Scientist: The target is a SpoVG family protein from Bacillota.

Target sequence: MNRQQNAVRPSESPPMEIEVKIYRPSPKGPVLADASVTLNGCFAIRGVQVREGKNGPFISMPSRQVRGEYRDICFPCTREFKQSFDQAVLNAYRMELTQDMEQPPEEQLEQDGPALGGMTM

Starting binder: SSRREEQDAIEDARLDAGDEIRASGGRLSPARRRRLYERMLRYFERRGVSPRRAEYEIENFLDVFPSN

Folding the sequences together gives this model.
């Protein structure tokens, strides 16, 4: 019996739903936040981090030390999904920072406006 | 070079190879594995990633895909 013809079925292809929970957001690094990511409401990834980089915040995947080397235990493996994943995490991080401020809504809008390389601070 | 630049190179190489593997159905034949391995290794050399680190990262990535 060959089950492999069921492994790739083009008839299923809704976008993967990405839900993010942010922990301990900080405006200053090196670790800007911890995150958990849930895929399609049924698979959870813990140990994701938002970290400060030269060109702005970036996403660090959970890793395990194997024979003295750190090895990512999960990661996006296509550019399209990498972009969706990173955007979801970074957007959640920015929203959590904004919520912490509790400022009047009048004029805070532009500091996180268009998607910029490097965050305006 | 810098630690961040090295990580950027690693991530870019993964995504370049991953897109090709996805486009070919998600399987990684032995021939394609060897070709991607060498392509990633040359890229890492150009970006200044040491050979030992490069080999580790390439194997760590390519090993996740079924070969059938």
């Amino acid at each position: 019996m060959n089950r492999q013809q069921n492994a790739v079925r083009p008839s299923e292809s809704p976008p993967m739903e990405i839900e993010v929970k942010i922990y301990r957001p900080s405006p200053k690094g090196p670790v800007l936040a911890d995150a958990s990511v849930t895929l399609n409401g049924c698979f959870a990834i813990r140990g994701v981090q938002v970290r400060e980089g030269k060109n702005g915040p970036f996403i660090s995947m959970p890793s395990r030390q194997v024979r003295g080397e750190y090895r990512d235990i999960c990661f996006p493996c296509t550019r399209e999904f990498k972009q969706s994943f990173d955007q979801a995490v970074l957007n959640a991080y920015r929203m959590e920072l904004t919520q912490d401020m509790e400022q009047p809504p009048e004029e805070q809008l532009e500091q996180d406006g268009p998607a910029l390389g490097g965050m305006t601070m | 070079s810098s630690r961040r630049e090295e990580q950027d190179a690693i991530e870019d190489a993964r995504l370049d190879a991953g897109d090709e593997i996805r486009a070919s159905g998600g399987r990684l034949s032995p021939a394609r594995r060897r070709r991607l391995y060498e392509r990633m290794l040359r890229y890492f050399e150009r970006r200044g990633v040491s050979p030992r680190r490069a080999e580790y990262e390439i194997e760590n990535f390519l090993d996740v895909f079924p070969s059938n």

Colleague: Every structure and binding outcome here is computed rather than measured.

Scientist: In the first step, which way does binding move with p.Glu11Asp+p.Leu15Ile in the binder?

Colleague: Sharply downward, by prediction. Binder Glu11 forms a salt bridge with target Lys82, while Leu15 nestles against target Cys77, Thr78, Arg79 and Lys82. The variant has no reliable placement. A shorter acid may fall short, or branched isoleucine may fit poorly, but their effects can't be separated. The start remains the running best.

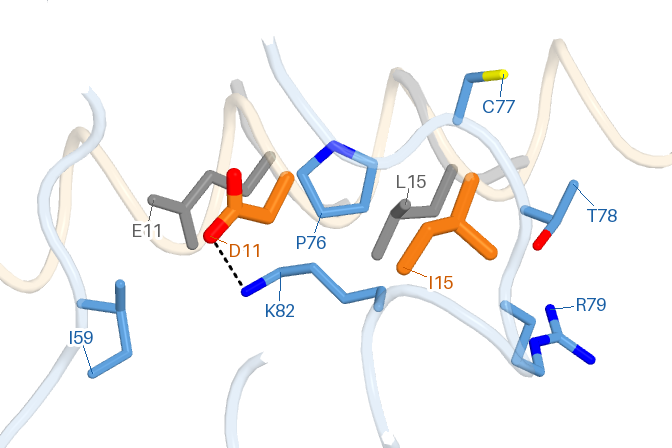
Binder p.Glu11Asp+p.Leu15Ile near target Cys77, Thr78, Arg79 and Lys82, with old side chains gray, new ones orange and target residues blue. Here and below, any dashes link polar atoms that lie close in one sampled model; a bond that most other predictions lack is treated as absent in the text.

Scientist: Say we put in p.Leu15Ala+p.Asn60Asp. Gain, loss, or no real change?

Colleague: No real predicted change, so neither is kept. Binder Ala15 reaches only target Arg79, and binder Phe61 leaves target Cys77. Binder Asp60 still lies against target Arg71, replacing a hydrogen bond with a salt bridge, which may offset the lost packing.

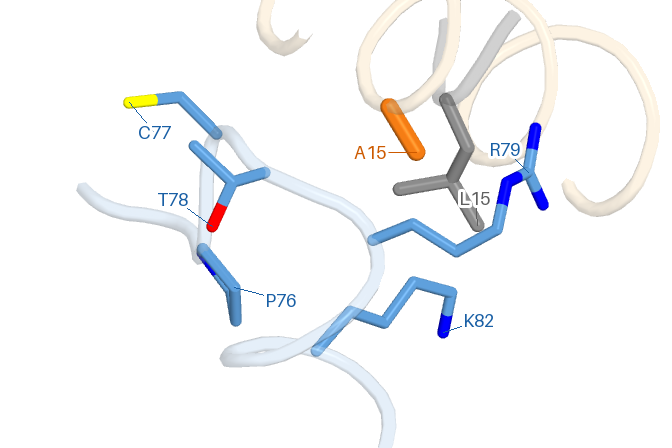
Binder p.Leu15Ala near target Cys77, Thr78, Arg79 and Lys82.

Scientist: Does p.Leu15Phe+p.Asp16Ser strengthen or weaken the complex?

Colleague: It greatly weakens the modelled complex and is dropped. No dependable binding arrangement emerges. Binder Asp16 only grazes target Arg79, whereas Leu15 is closely surrounded, so I suspect crowding by the phenyl ring, though the pair leaves that unproven.

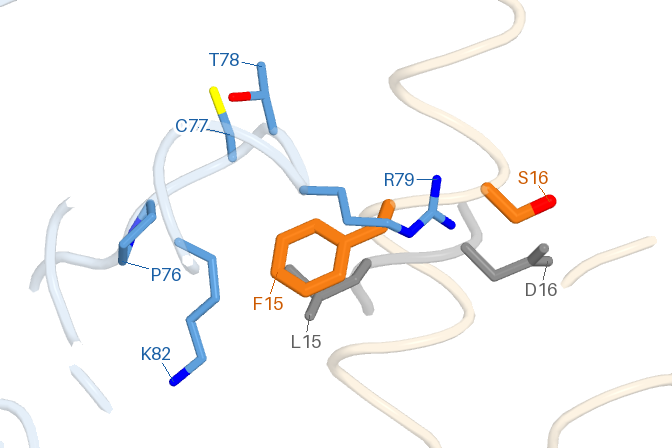
Binder p.Leu15Phe+p.Asp16Ser near target Cys77, Thr78, Arg79 and Lys82.

Scientist: Which direction does binding take with p.Glu5Asp+p.Gly18Met?

Colleague: Downward in the prediction, so the start stays. In the binder's first helix, Glu5 skims target Lys54, and Gly18 skims target Cys77 and Thr78. The variant's position is uncertain. Methionine may need more room than glycine leaves, although either substitution could contribute.

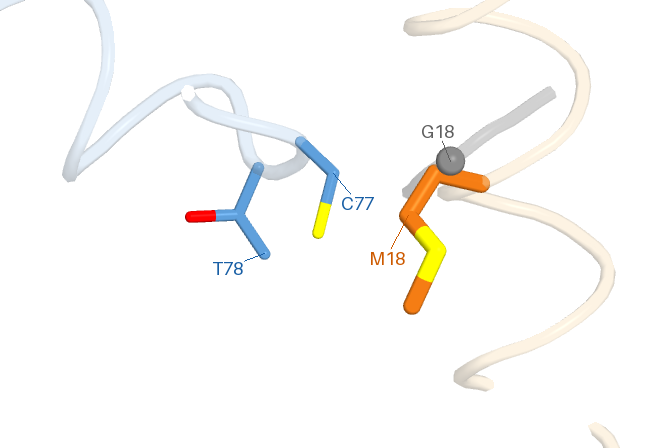
Binder p.Gly18Met beside target Cys77 and Thr78.

Scientist: Suppose the binder carries p.Arg4Asp. Any gain or loss?

Colleague: Essentially none is predicted, and it isn't adopted. Binder Arg4 brushes target Lys54 and Phe58, while aspartate makes no lasting contact. Those light touches seem to contribute little.

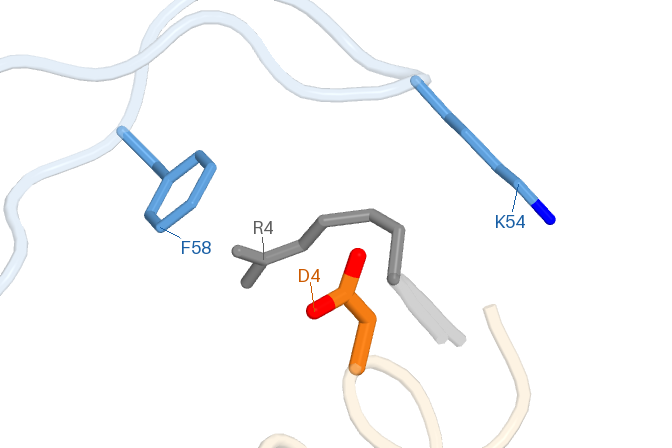
Binder p.Arg4Asp near target Lys54 and Phe58.

Scientist: Is the complex stronger or weaker with p.Arg14Glu+p.Phe65Ile?

Colleague: Much weaker, as computed, so both are discarded. Binder Arg14 pairs with target Asp72, and binder Phe65, in a loop, rests on target Cys77. The variant doesn't dock convincingly. Glutamate could repel that aspartate, and losing the aromatic ring could also cost packing.

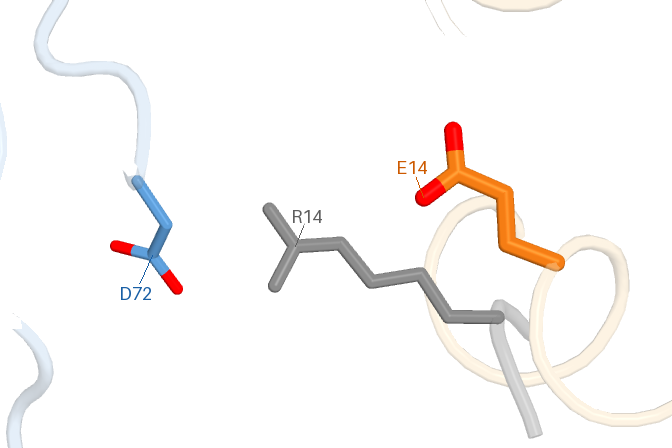
Binder p.Arg14Glu beside target Asp72.

Scientist: Does p.Asp19Tyr send binding up or down?

Colleague: Far down, by prediction, and it is rejected. Binder Asp19 holds target Arg79 through packing, a salt bridge and a hydrogen bond to its backbone. With tyrosine there is no trustworthy pose, perhaps because a bulky neutral ring can't reproduce that fit.

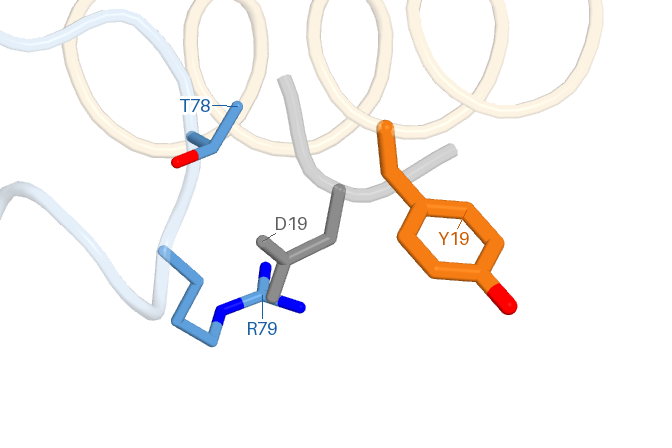
Binder p.Asp19Tyr near target Thr78 and Arg79.

Scientist: And p.Asp19Thr: gain, loss, or neither?

Colleague: Predicted binding is about level, so aspartate stays. Binder Thr19 keeps the hydrogen bond to target Arg79's backbone but loses the salt bridge and packing. A compact hydrogen-bonding side chain may therefore matter more than charge here.

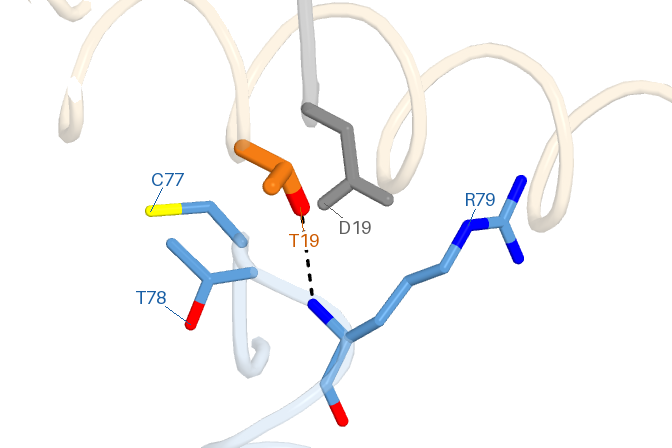
Binder p.Asp19Thr near target Cys77, Thr78 and Arg79.

Scientist: Does p.Arg22Val strengthen or weaken the complex?

Colleague: It strengthens the predicted complex and becomes the running best. Both side chains lean from the binder's first helix onto target Thr78, while binder Asn60 stops packing against target Arg71. Valine may meet threonine's methyl group with less flexibility to give up, but the contacts alone don't explain the gain.

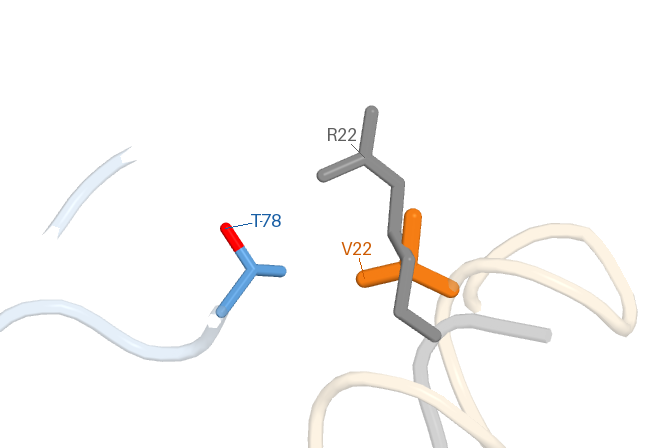
Binder p.Arg22Val beside target Thr78.

Scientist: Building on that, where does p.Phe44Leu take binding?

Colleague: Downward, as modelled, so it isn't kept. Neither residue at this position in the binder's second helix steadily touches the target. Elsewhere, binder Gln7 loses its hydrogen bond to target Asp72, and binder Arg14 leaves target Phe75, despite gains including a salt bridge from binder Asp16 to target Arg79. The phenylalanine may support the helices' arrangement.

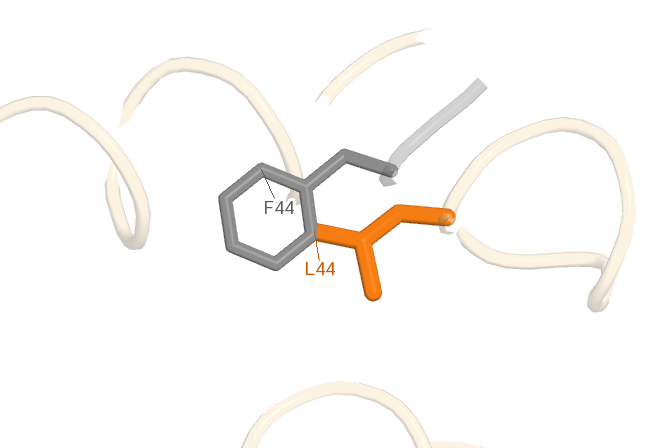
Binder p.Phe44Leu, with no target residue close enough to draw.

Scientist: Say we introduce p.Val64Leu. Gain, loss, or no real change?

Colleague: A predicted gain, carried into the running best. Val64, in the binder's third helix, has no consistent target contact, but leucine meets target Phe75. Its extra length probably brings a hydrophobic surface within reach of the ring.

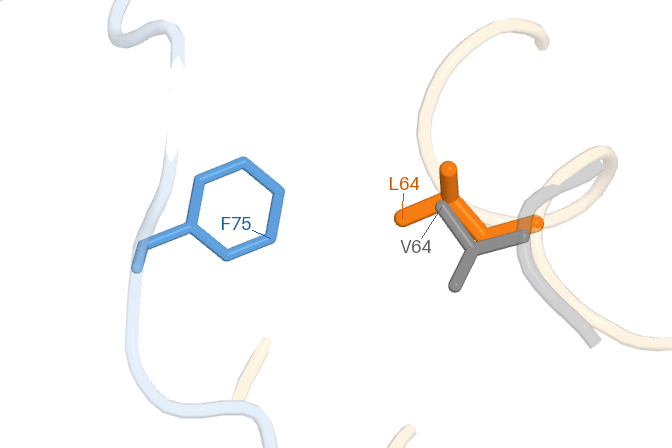
Binder p.Val64Leu beside target Phe75.

Scientist: Would p.Phe44Leu+p.Asn60Thr tighten or loosen the complex?

Colleague: The prediction is looser, and the pair is dropped. Neither binder position holds a target contact before or after, so contacts offer no explanation. The earlier result makes p.Phe44Leu a suspect without clearing the threonine.

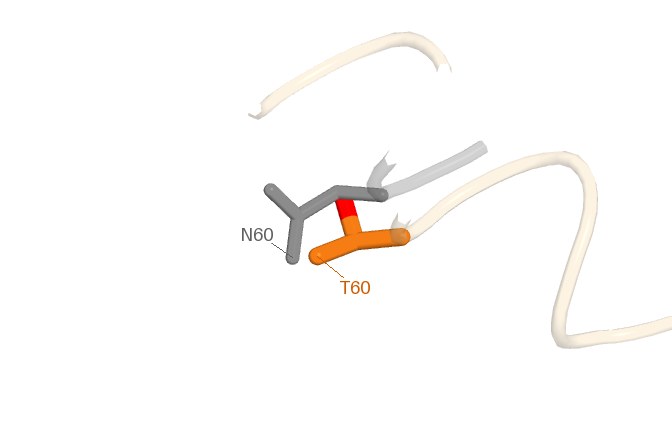
Binder p.Asn60Thr, with no target residue close enough to draw.

Scientist: Which way does binding go with p.Asp8Glu+p.Phe65Trp?

Colleague: Upward, by prediction, and both join the running best. Binder position 8 has no stable target contact with either acid. Binder Trp65 sits against target Cys77, as phenylalanine does. The broader ring may cover it better, but this step doesn't isolate either substitution.

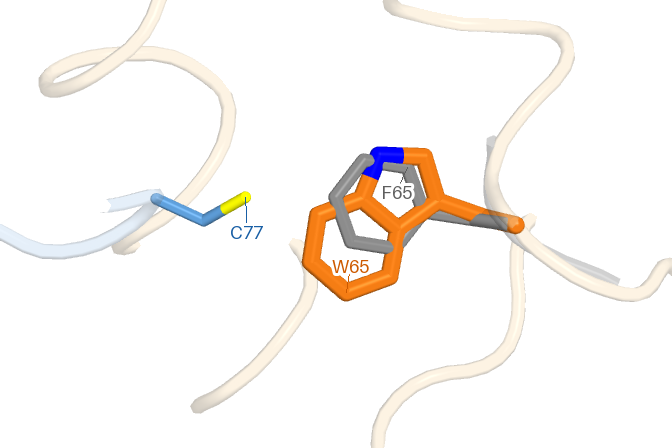
Binder p.Phe65Trp beside target Cys77.

Scientist: Suppose p.Phe44Leu goes into this version alone. Gain or loss?

Colleague: A predicted loss again, so binder Phe44 stays. Neither side chain engages the target. The repeated penalty suggests a role within the binder's own fold.

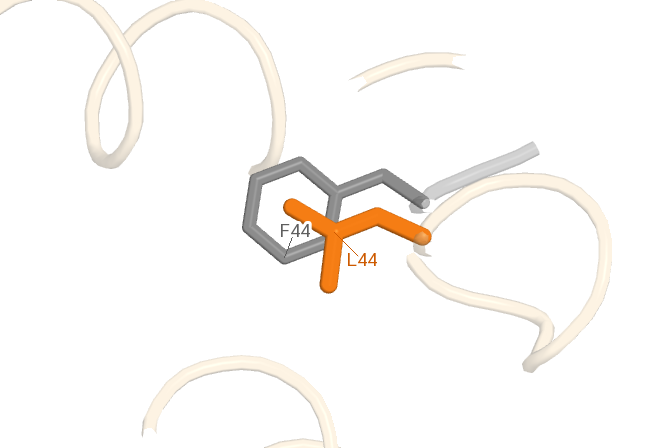
Binder p.Phe44Leu, with no target residue within drawing range.

Scientist: Does p.Ser1Pro+p.Asn68Gln strengthen or weaken the complex?

Colleague: It strengthens the computed complex, giving a new running best. Neither end of the binder steadily contacts the target, before or after. However, binder Arg3 gains packing with target Tyr70, and binder Phe61 with target Cys77. The effect looks indirect and can't be assigned to either end.

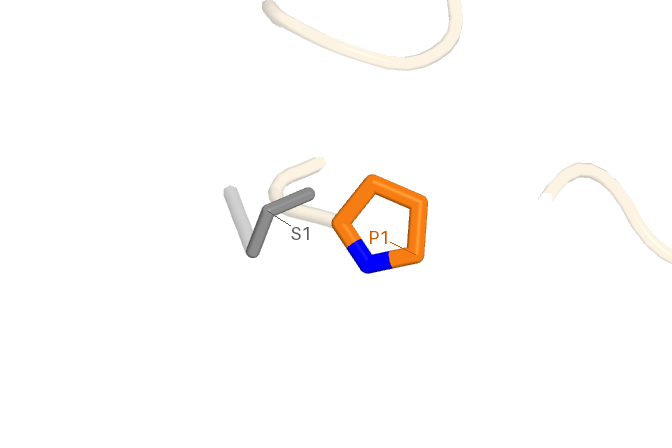
Binder p.Ser1Pro, with no target residue near enough to show.

Scientist: For p.Gln7Asp, what is the direction?

Colleague: Steeply downward in the prediction, so glutamine stays. Binder Gln7 hydrogen-bonds to target Asp72; aspartate loses that contact and may be repelled. Binder Arg53 also loses its hydrogen bond to target Tyr70's backbone. New contacts, including a salt bridge from binder Asp12 to target Arg79, apparently don't compensate.

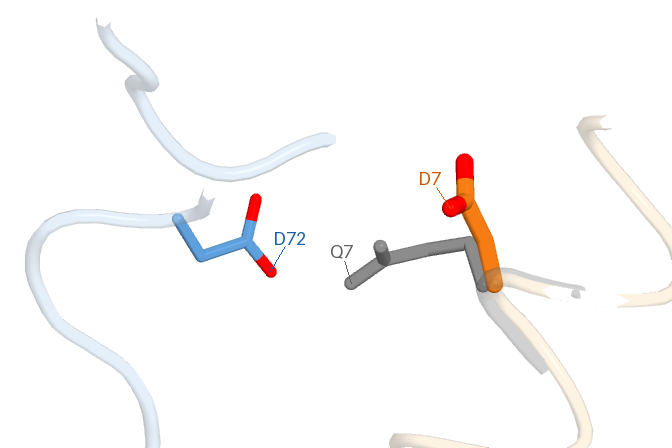
Binder p.Gln7Asp beside target Asp72.

Scientist: Say we make p.Gly18Leu. Gain, loss, or no real change?

Colleague: A large predicted loss, and it is set aside. Binder Gly18 lightly touches target Cys77 and Thr78, and with leucine the binder can't be placed reliably. Together with the methionine variant, this suggests too little room for a large side chain.

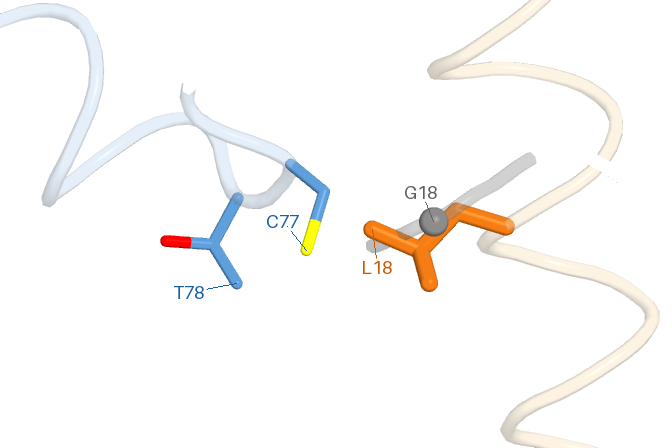
Binder p.Gly18Leu beside target Cys77 and Thr78.

Scientist: Is the complex stronger or weaker with p.Gly18His+p.Tyr56Glu?

Colleague: Far weaker, as predicted, so neither is kept. No credible docking remains. Histidine may crowd target Cys77 and Thr78, while glutamate removes the binder Tyr56 ring that lies against target Arg71. Either could be responsible.

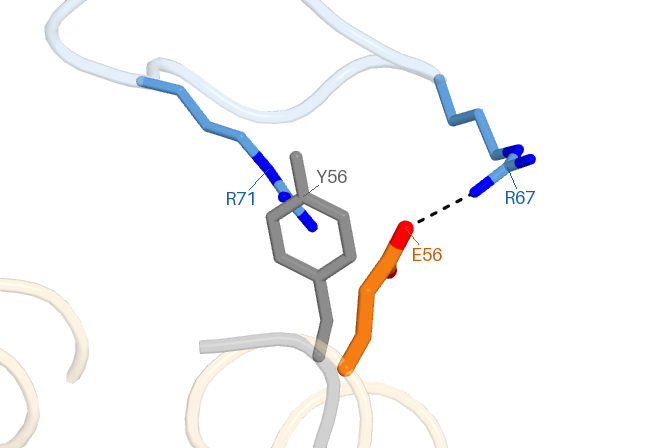
Binder p.Tyr56Glu near target Arg67 and Arg71.

Scientist: Which design is best overall?

Colleague: The one carrying p.Ser1Pro+p.Asp8Glu+p.Arg22Val+p.Val64Leu+p.Phe65Trp+p.Asn68Gln. Its predicted binding is far better than the start's, and its interface is modelled with confidence.

Final binder: PSRREEQEAIEDARLDAGDEIVASGGRLSPARRRRLYERMLRYFERRGVSPRRAEYEIENFLDLWPSQ

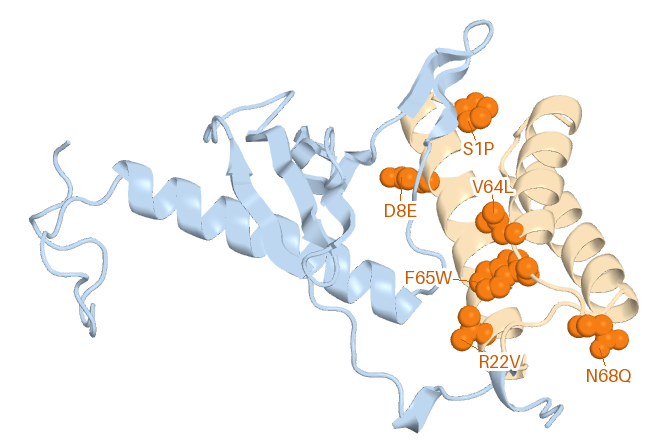
The whole final complex, with the target pale blue, the binder pale orange and side chains that differ from the start as orange spheres.

Scientist: What does this target want from a binder?

Colleague: The predictions favor a first helix fitted closely to the target's Cys77 to Lys82 stretch. On the binder, that means leucine at 15, glycine at 18, a compact hydrogen-bonding residue at 19 and valine at 22, with Glu11 reaching target Lys82. Target Asp72 suits hydrogen-bond donors and positive charge, supplied by binder Gln7 and Arg14.

They also favor hydrophobic cover for target Phe75 and Cys77, from binder Phe61, Leu64 and Trp65. Binder Tyr56 rests against target Arg71, and binder Arg52 and Arg53 form salt bridges with target Glu69, though their individual contributions are untested.

In the binder, the predictions argue against bulk at 18, an aromatic ring at 19 and an acid at 7. Less certainly, because these come from paired substitutions, they disfavor an acid at 14 and isoleucine or phenylalanine at 15. They consistently prefer phenylalanine to leucine at 44, even though it lies away from the target.